# Editing a minibinder against a Nocardia DUF1508 protein

The target is a DUF1508 domain-containing protein from Nocardia.

Target sequence: MAETGANADDEPFGPVRPSDAVDGWELAGDGTRWWLVKAFGEARGLVKPTTRTTCAWRVEAADGRMLREVSARSVAEAKAAAEEWIRRTIG

Starting binder: QLEEEVKNIDPNDDEFVEKVHEAAYGYFGRKTEDTEDQEIKRKVKSEIVKIIFDAAKKTGNKDLYGFAAYLSEDTDDYEFYKERIDKALQ

Predicted structure:
């Protein structure tokens, strides 16, 4: 995986941190790149770093199909948007 | 149309990467919002990856290289982009 400038300063790539793994969101990754996963029935939401400063939320069906993926400028925004989209679209 | 949107973003803007990032996902949403066809989604991502990769090369922007690499994981061209991006970031 490509190295970016964020990792040159001992910081993990992207904005996701272990402290973001709250409210049912679970931490995945290793010390260099973190992402979040949360189950919503058979679907799952993810928050993944996309650059040093940005992330995207993503929703996957039980079979792994990507249902939606949208940019976010913060982890909190990504979590909220994923939860809202799932609530409205999947129920 | 995404290519023109990206060209119109000032590379020296403090929010350059964020704006390109938002433009890419805005385009993805507009092109795929009415389909569940995964092949269409993959093709649209391939289009976006090329545009972001070209912008990364023109600007030398390491974050755009990283973004292109991330997006390419969902495409049939991911090894092509990964190899070139890894070399560019060495």
């Amino acid at each position: 995986m490509a190295e970016t400038g964020a990792n040159a300063d001992d910081e993990p790539f992207g904005p996701v941190r272990p402290s973001d793994a709250v409210d049912g969101w679970e931490l995945a990754g290793d010390g260099t790149r973190w992402w979040l996963v949360k189950a919503f029935g058979e679907a799952r939401g993810l928050v993944k770093p996309t650059t040093r400063t940005t992330c995207a939320w993503r929703v996957e069906a039980a079979d792994g199909r990507m249902l939606r993926e949208v940019s976010a400028r913060s982890v909190a925004e990504a979590k909220a948007a994923a939860e809202e989209w799932i609530r409205r679209t999947i129920g | 149309q995404l290519e023109e949107e990206v060209k119109n973003i000032d590379p020296n803007d403090d929010e350059f990467v964020e704006k390109v990032h938002e433009a890419a996902y805005g385009y993805f949403g507009r092109k795929t919002e009415d389909t569940e066809d995964q092949e269409i989604k993959r093709k649209v991502k391939s289009e976006i990856v090329k545009i972001i990769f070209d912008a990364a090369k023109k600007t030398g922007n390491k974050d755009l290289y990283g973004f292109a690499a991330y997006l390419s994981e969902d495409t049939d061209d991911y090894e092509f982009y990964k190899e070139r991006i890894d070399k560019a970031l060495q």

All structures and outcomes here are computed predictions, untested by experiment.

## Lys45Tyr/Phe67Leu

This mutant is predicted to perform far worse than its parent, the starting binder. In binder helix 3, Lys45 forms a salt bridge with target Glu69; in helix 4, Phe67 rests against target Thr50 and Thr51. After the edits the binder shifts, Tyr45 meets target Pro18 and Trp34, and Leu67 has no lasting partner. Neither edit is kept.

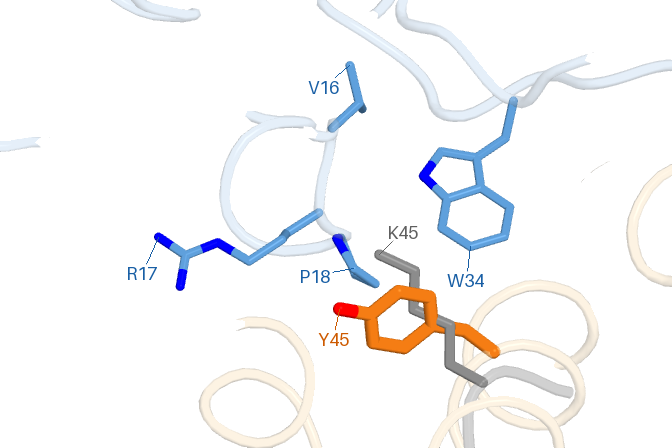
Lys45Tyr near target Pro18 and Trp34, with the parent overlaid on the new pose (old side chain gray, new orange, target blue). Each close-up shows one of several predicted models, with close polar atoms joined by dashes; some don't hold up in repeat predictions, and the text doesn't count them.

## His21Ala/Lys45Tyr/Asp74Glu

The prediction for these edits is a probable impairment. In helix 2, Ala21 gives up histidine's hydrogen bond to target Thr50. Tyr45 offers target Glu69 a hydrogen bond in place of a salt bridge, while Glu74 preserves the pairing with target Arg58. The lost positive charge may be the cost, and the parent stays.

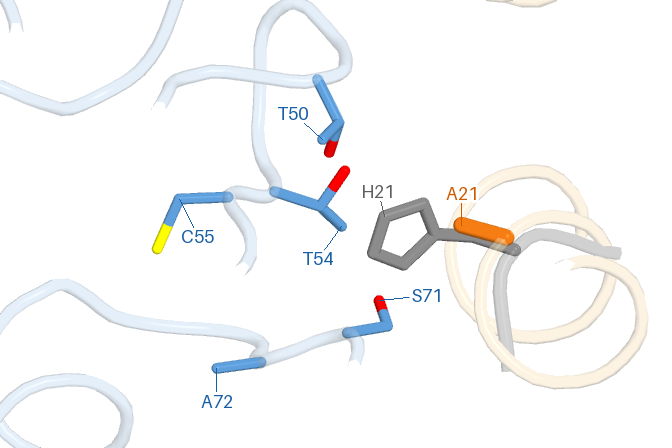
His21Ala beside target Thr50, Thr54 and Ser71.

## Glu18Arg/Phe28Tyr/Gln38Leu

With these edits, the computed outcome is a steep decline in binding. Glu18 in helix 2 hydrogen-bonds to target Thr53, whereas Arg18 lies against target Arg73, probably repelling it. Leu38 in helix 3 cannot reproduce glutamine's hydrogen bond to the backbone of target Met66, though Tyr28 still touches that residue. The edits are dropped.

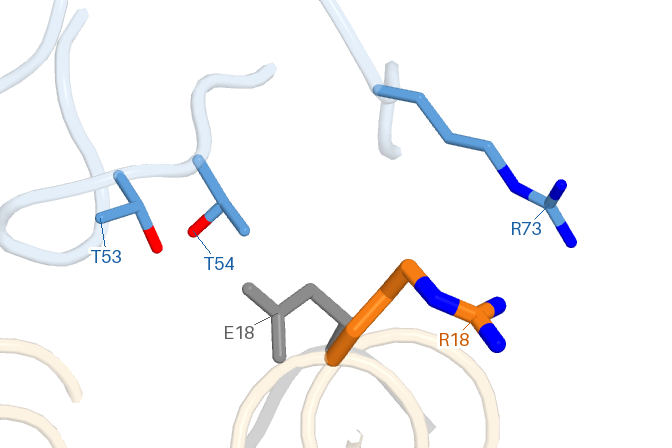
Glu18Arg beside target Thr53, Thr54 and Arg73.

## His21Met/Phe28Asn

Relative to the parent, this pair sharply lowers predicted affinity and is discarded. The parent's His21 hydrogen-bonds to target Thr50, and its Phe28 leans on target Met66. The mutant cannot be placed reliably, so lost nonpolar packing is only a possible explanation.

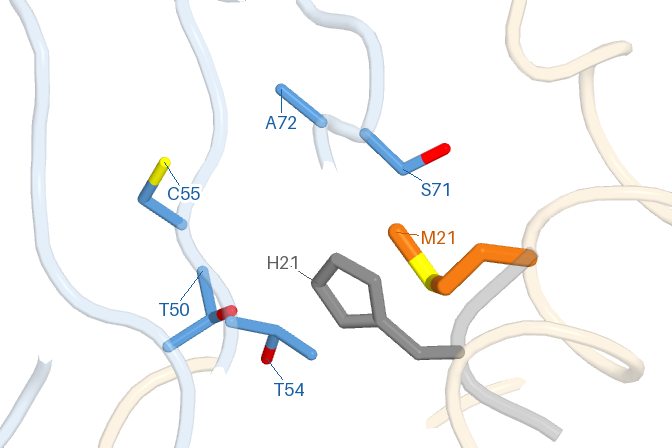
His21Met overlaid on the parent's pose, near target Thr50, Thr54 and Ser71.

## His21Ala/Tyr25Phe/Gly66His

This mutant's modelled binding is far stronger than the parent's. In helix 4, His66 reaches target Phe13 and Arg52, where glycine only grazed target Thr50. In helix 2, Phe25 loses the hydroxyl's bond to target Glu69 but still covers target Ala56, Glu69, Val70 and Ser71, and Ala21 makes little contact. Binder Phe67 gains a backbone hydrogen bond with target Thr50.

Added packing and a slightly different seating may explain the gain, although no edit is tested alone. This mutant becomes the parent.

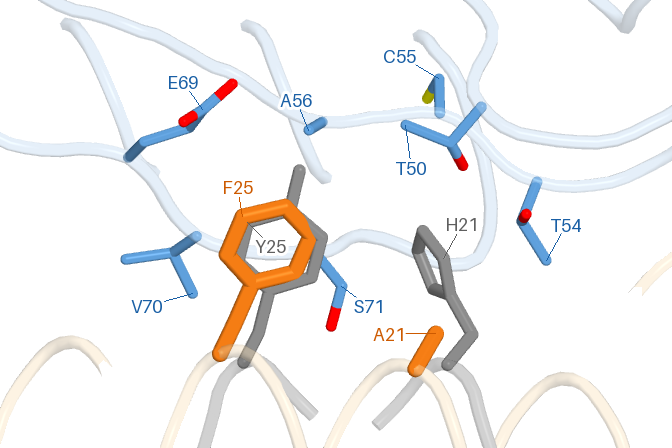
Tyr25Phe and His21Ala beside target Thr50, Ala56, Glu69 and Ser71.

## Ala21Thr/Lys41Tyr/Tyr70Gly

This mutant is predicted to fare far worse than the parent and is set aside. Tyr70 in helix 4 lies against target Lys48, Thr50 and Glu69, hydrogen-bonding to the last, and Lys41 in helix 3 bonds to the backbone of target Met66. No dependable pose emerges, plausibly because glycine cannot replace the ring.

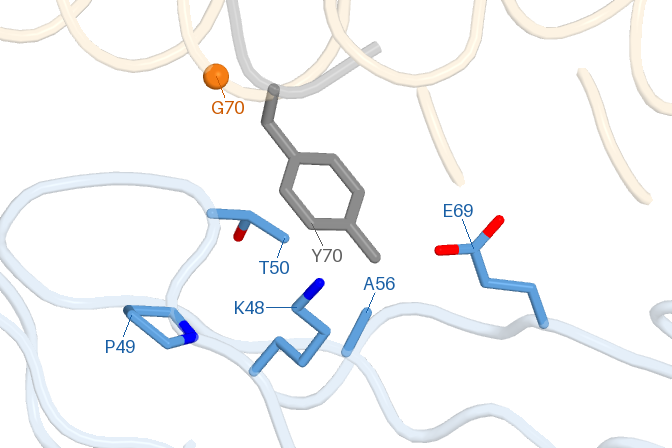
Tyr70Gly overlaid on the parent's pose, near target Lys48, Thr50 and Glu69.

## Gln38Asp/Asp74Arg

A large impairment is the expected result here. In the parent, Gln38 contacts target Arg65 and Met66, and Asp74 in helix 4 pairs with target Arg58. The mutant docks differently, with neither new residue steadily engaged. Reversing the charge opposite an arginine probably contributes, and the parent stands.

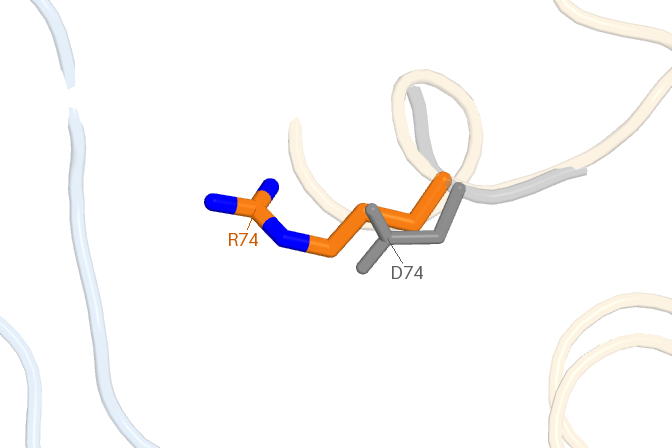
Asp74Arg with the parent overlaid on the new pose and no target residue near enough to draw.

## His66Val/Tyr70Gln

Two helix 4 rings are replaced, and predicted binding declines severely. The parent's His66 and Tyr70 span the target from Phe13 to Glu69, a surface that valine and glutamine may cover poorly. The mutant's placement is too uncertain to confirm this, and it is dropped.

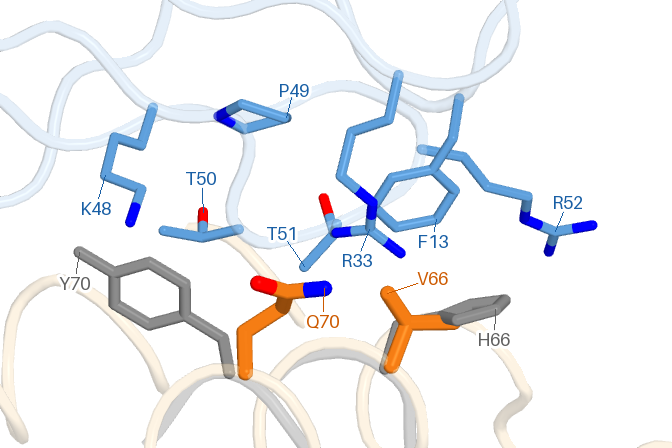
Tyr70Gln and His66Val overlaid on the parent's pose, near target Phe13, Lys48 and Arg52.

## Gln38Tyr/His66Glu/Tyr70Arg

Against the same baseline, these edits greatly lower computed affinity and are not kept. Charged chains replace both helix 4 rings, and tyrosine replaces the glutamine that bonds to target Met66. Arg70 might be repelled by target Lys48, but there is no trustworthy pose to inspect.

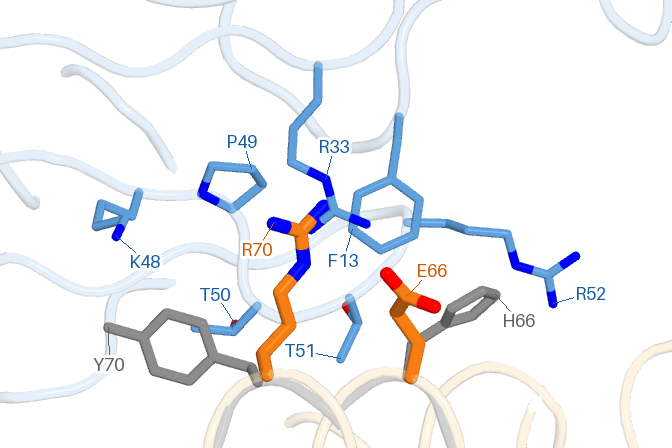
Tyr70Arg and His66Glu overlaid on the parent's pose, near target Phe13, Lys48 and Arg52.

## Phe25Leu/Tyr70Met

Predicted binding for this mutant is far weaker than for the parent, which is retained. Binder Phe25 and Tyr70 both press on target Glu69 and nearby strand residues. Their nonpolar replacements yield no reliable complex, suggesting that hydrophobicity alone is insufficient at one or both positions.

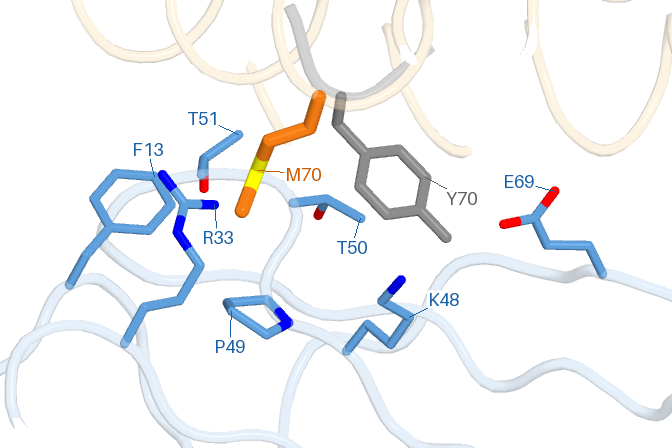
Tyr70Met overlaid on the parent's pose, near target Lys48, Thr50 and Glu69.

## Glu15Lys/Phe28Ser/Tyr70Leu

This mutant performs far worse in prediction and is discarded. The edits reverse a loop charge that pairs with target Arg73, remove the ring beside target Met66 and replace the tyrosine bonded to target Glu69. Any could matter, and the uncertain pose cannot separate them.

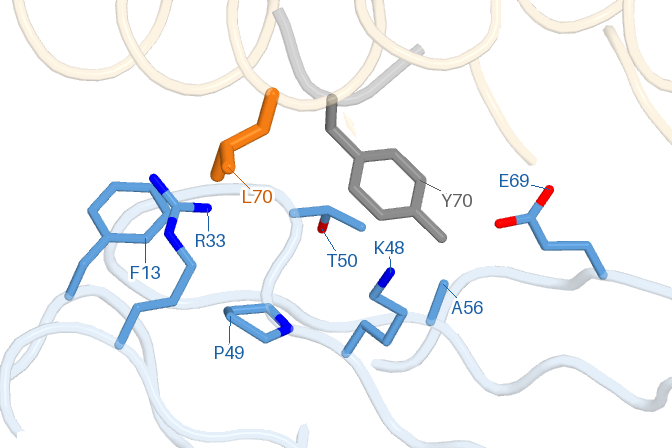
Tyr70Leu overlaid on the parent's pose, near target Lys48, Thr50 and Glu69.

## Gly29Asn/Phe67Leu

For this pair, the prediction is a probable improvement. Gly29 in helix 2 scarcely reaches target Arg68; Asn29 rests against it and hydrogen-bonds to the backbone of target Glu69. Leu67 loses the ring's packing against target Thr50 but keeps the backbone bond, while binder Gln38 loses its bond to target Met66.

An amide suits exposed strand backbone, which may explain the gain, but the edits are not separated. Both pass into the new parent.

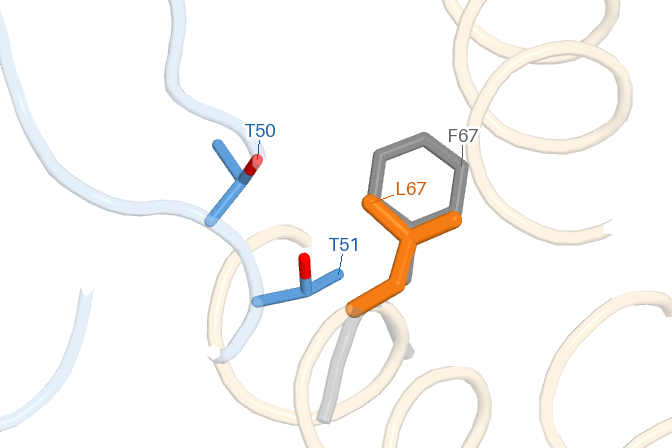
Phe67Leu beside target Thr50 and Thr51.

## Lys45Tyr/Val49Ala/His66Pro

These edits bring a large decline in modelled binding and are dropped. Tyr45 again trades the salt bridge with target Glu69 for a hydrogen bond. Pro66 touches target Phe13 but no longer target Arg52, and proline may distort helix 4. Binder position 49 has no persistent target contact before or after.

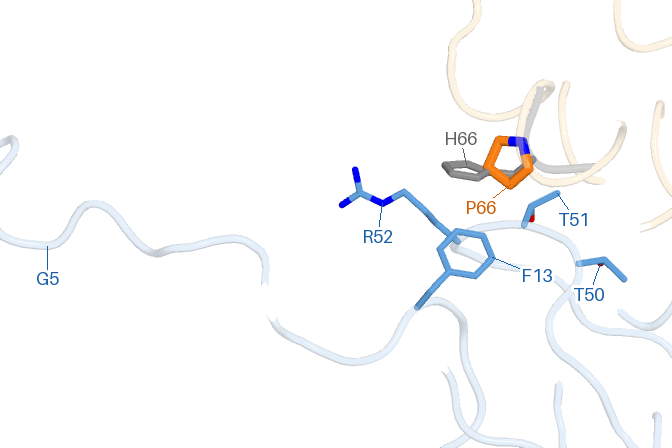
His66Pro beside target Phe13, Thr50 and Arg52.

## Ala21Glu/Glu22Gly/Lys45Leu

Compared with the parent, this mutant has much lower predicted affinity and no credible pose. It removes the charges that link binder Glu22 to target Arg73 and binder Lys45 to target Glu69. Glycine may also loosen helix 2, and Glu21 may crowd the interface. The parent stays.

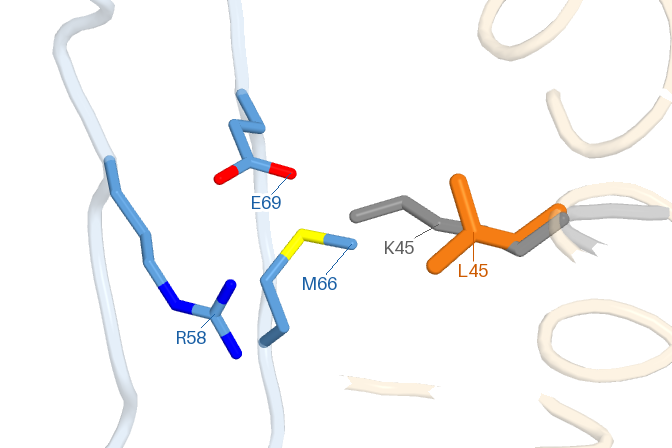
Lys45Leu overlaid on the parent's pose, near target Arg58, Met66 and Glu69.

## Ala21His/His66Val

This mutant's computed binding is weaker than the parent's, so it is not kept. His21 hydrogen-bonds to target Thr50 and Thr54, while Val66 keeps target Phe13 but exchanges target Arg52 for Thr51. Binder Asn29 also loses its packing against target Arg68. The added hydrogen bonds apparently do not repay these losses.

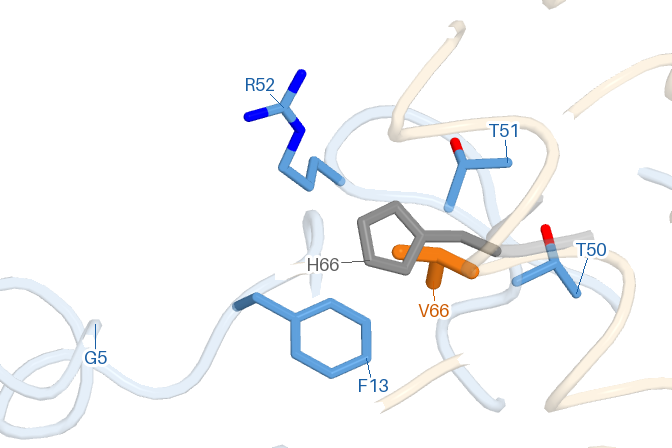
His66Val beside target Phe13, Thr51 and Arg52.

## Lys19Leu/Asp63Glu/Tyr70Glu

This mutant is predicted to do far worse than the parent. Asp63 in helix 4 holds target Arg52 by a salt bridge and a hydrogen bond to its backbone; the longer Glu63 merely touches it. The binder shifts, and Glu70 pairs with target Arg33, perhaps repelled by target Glu69. Binder position 19 only brushes target Arg73 either way. The edits are dropped.

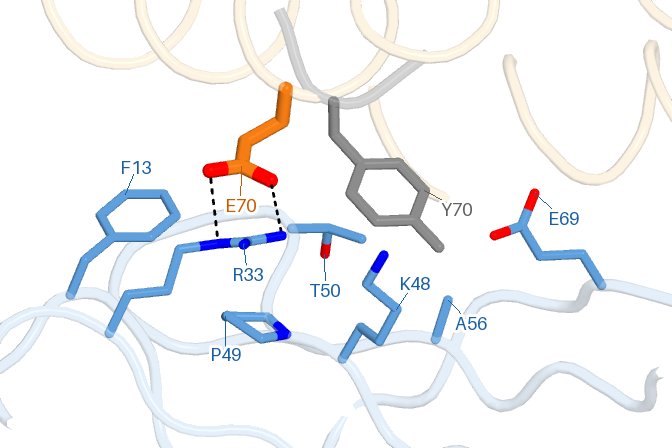
Tyr70Glu beside target Phe13, Arg33 and Glu69.

## His21Ala/Tyr25Phe/Gly29Asn/Gly66His/Phe67Leu

The best design carries these edits. It is predicted to bind far better than the starting binder, through a confidently modelled interface.

Final binder: QLEEEVKNIDPNDDEFVEKVAEAAFGYFNRKTEDTEDQEIKRKVKSEIVKIIFDAAKKTGNKDLYHLAAYLSEDTDDYEFYKERIDKALQ

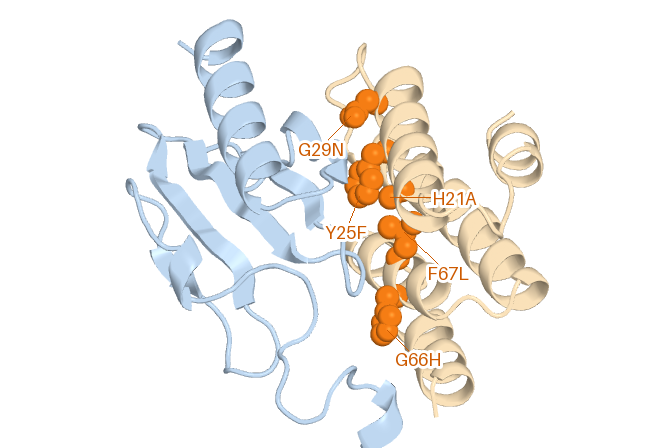
The final complex, with the target pale blue, the binder pale orange and the changed side chains as orange spheres.

The predictions favor aromatic rings against the target's strands: binder Phe25 over target Ala56 and Glu69 to Ser71, and binder Tyr70 against target Lys48, Thr50 and Glu69. Nearby, binder Phe28 covers target Met66, and binder His66 meets target Phe13 and Arg52. The favored combination also includes a small Ala21, an Asn29 amide that reaches target backbone, and Leu67, which bonds through its own backbone.

Around this core, the predictions favor complementary charges: binder Glu15 and Glu22 for target Arg73, binder Asp63 for target Arg52, binder Asp74 for target Arg58, and binder Lys45 for target Glu69. They disfavor replacing Tyr70 or Lys45, placing positive charges opposite the target's arginines, and putting proline in helix 4, although each warning comes from mutants with several edits.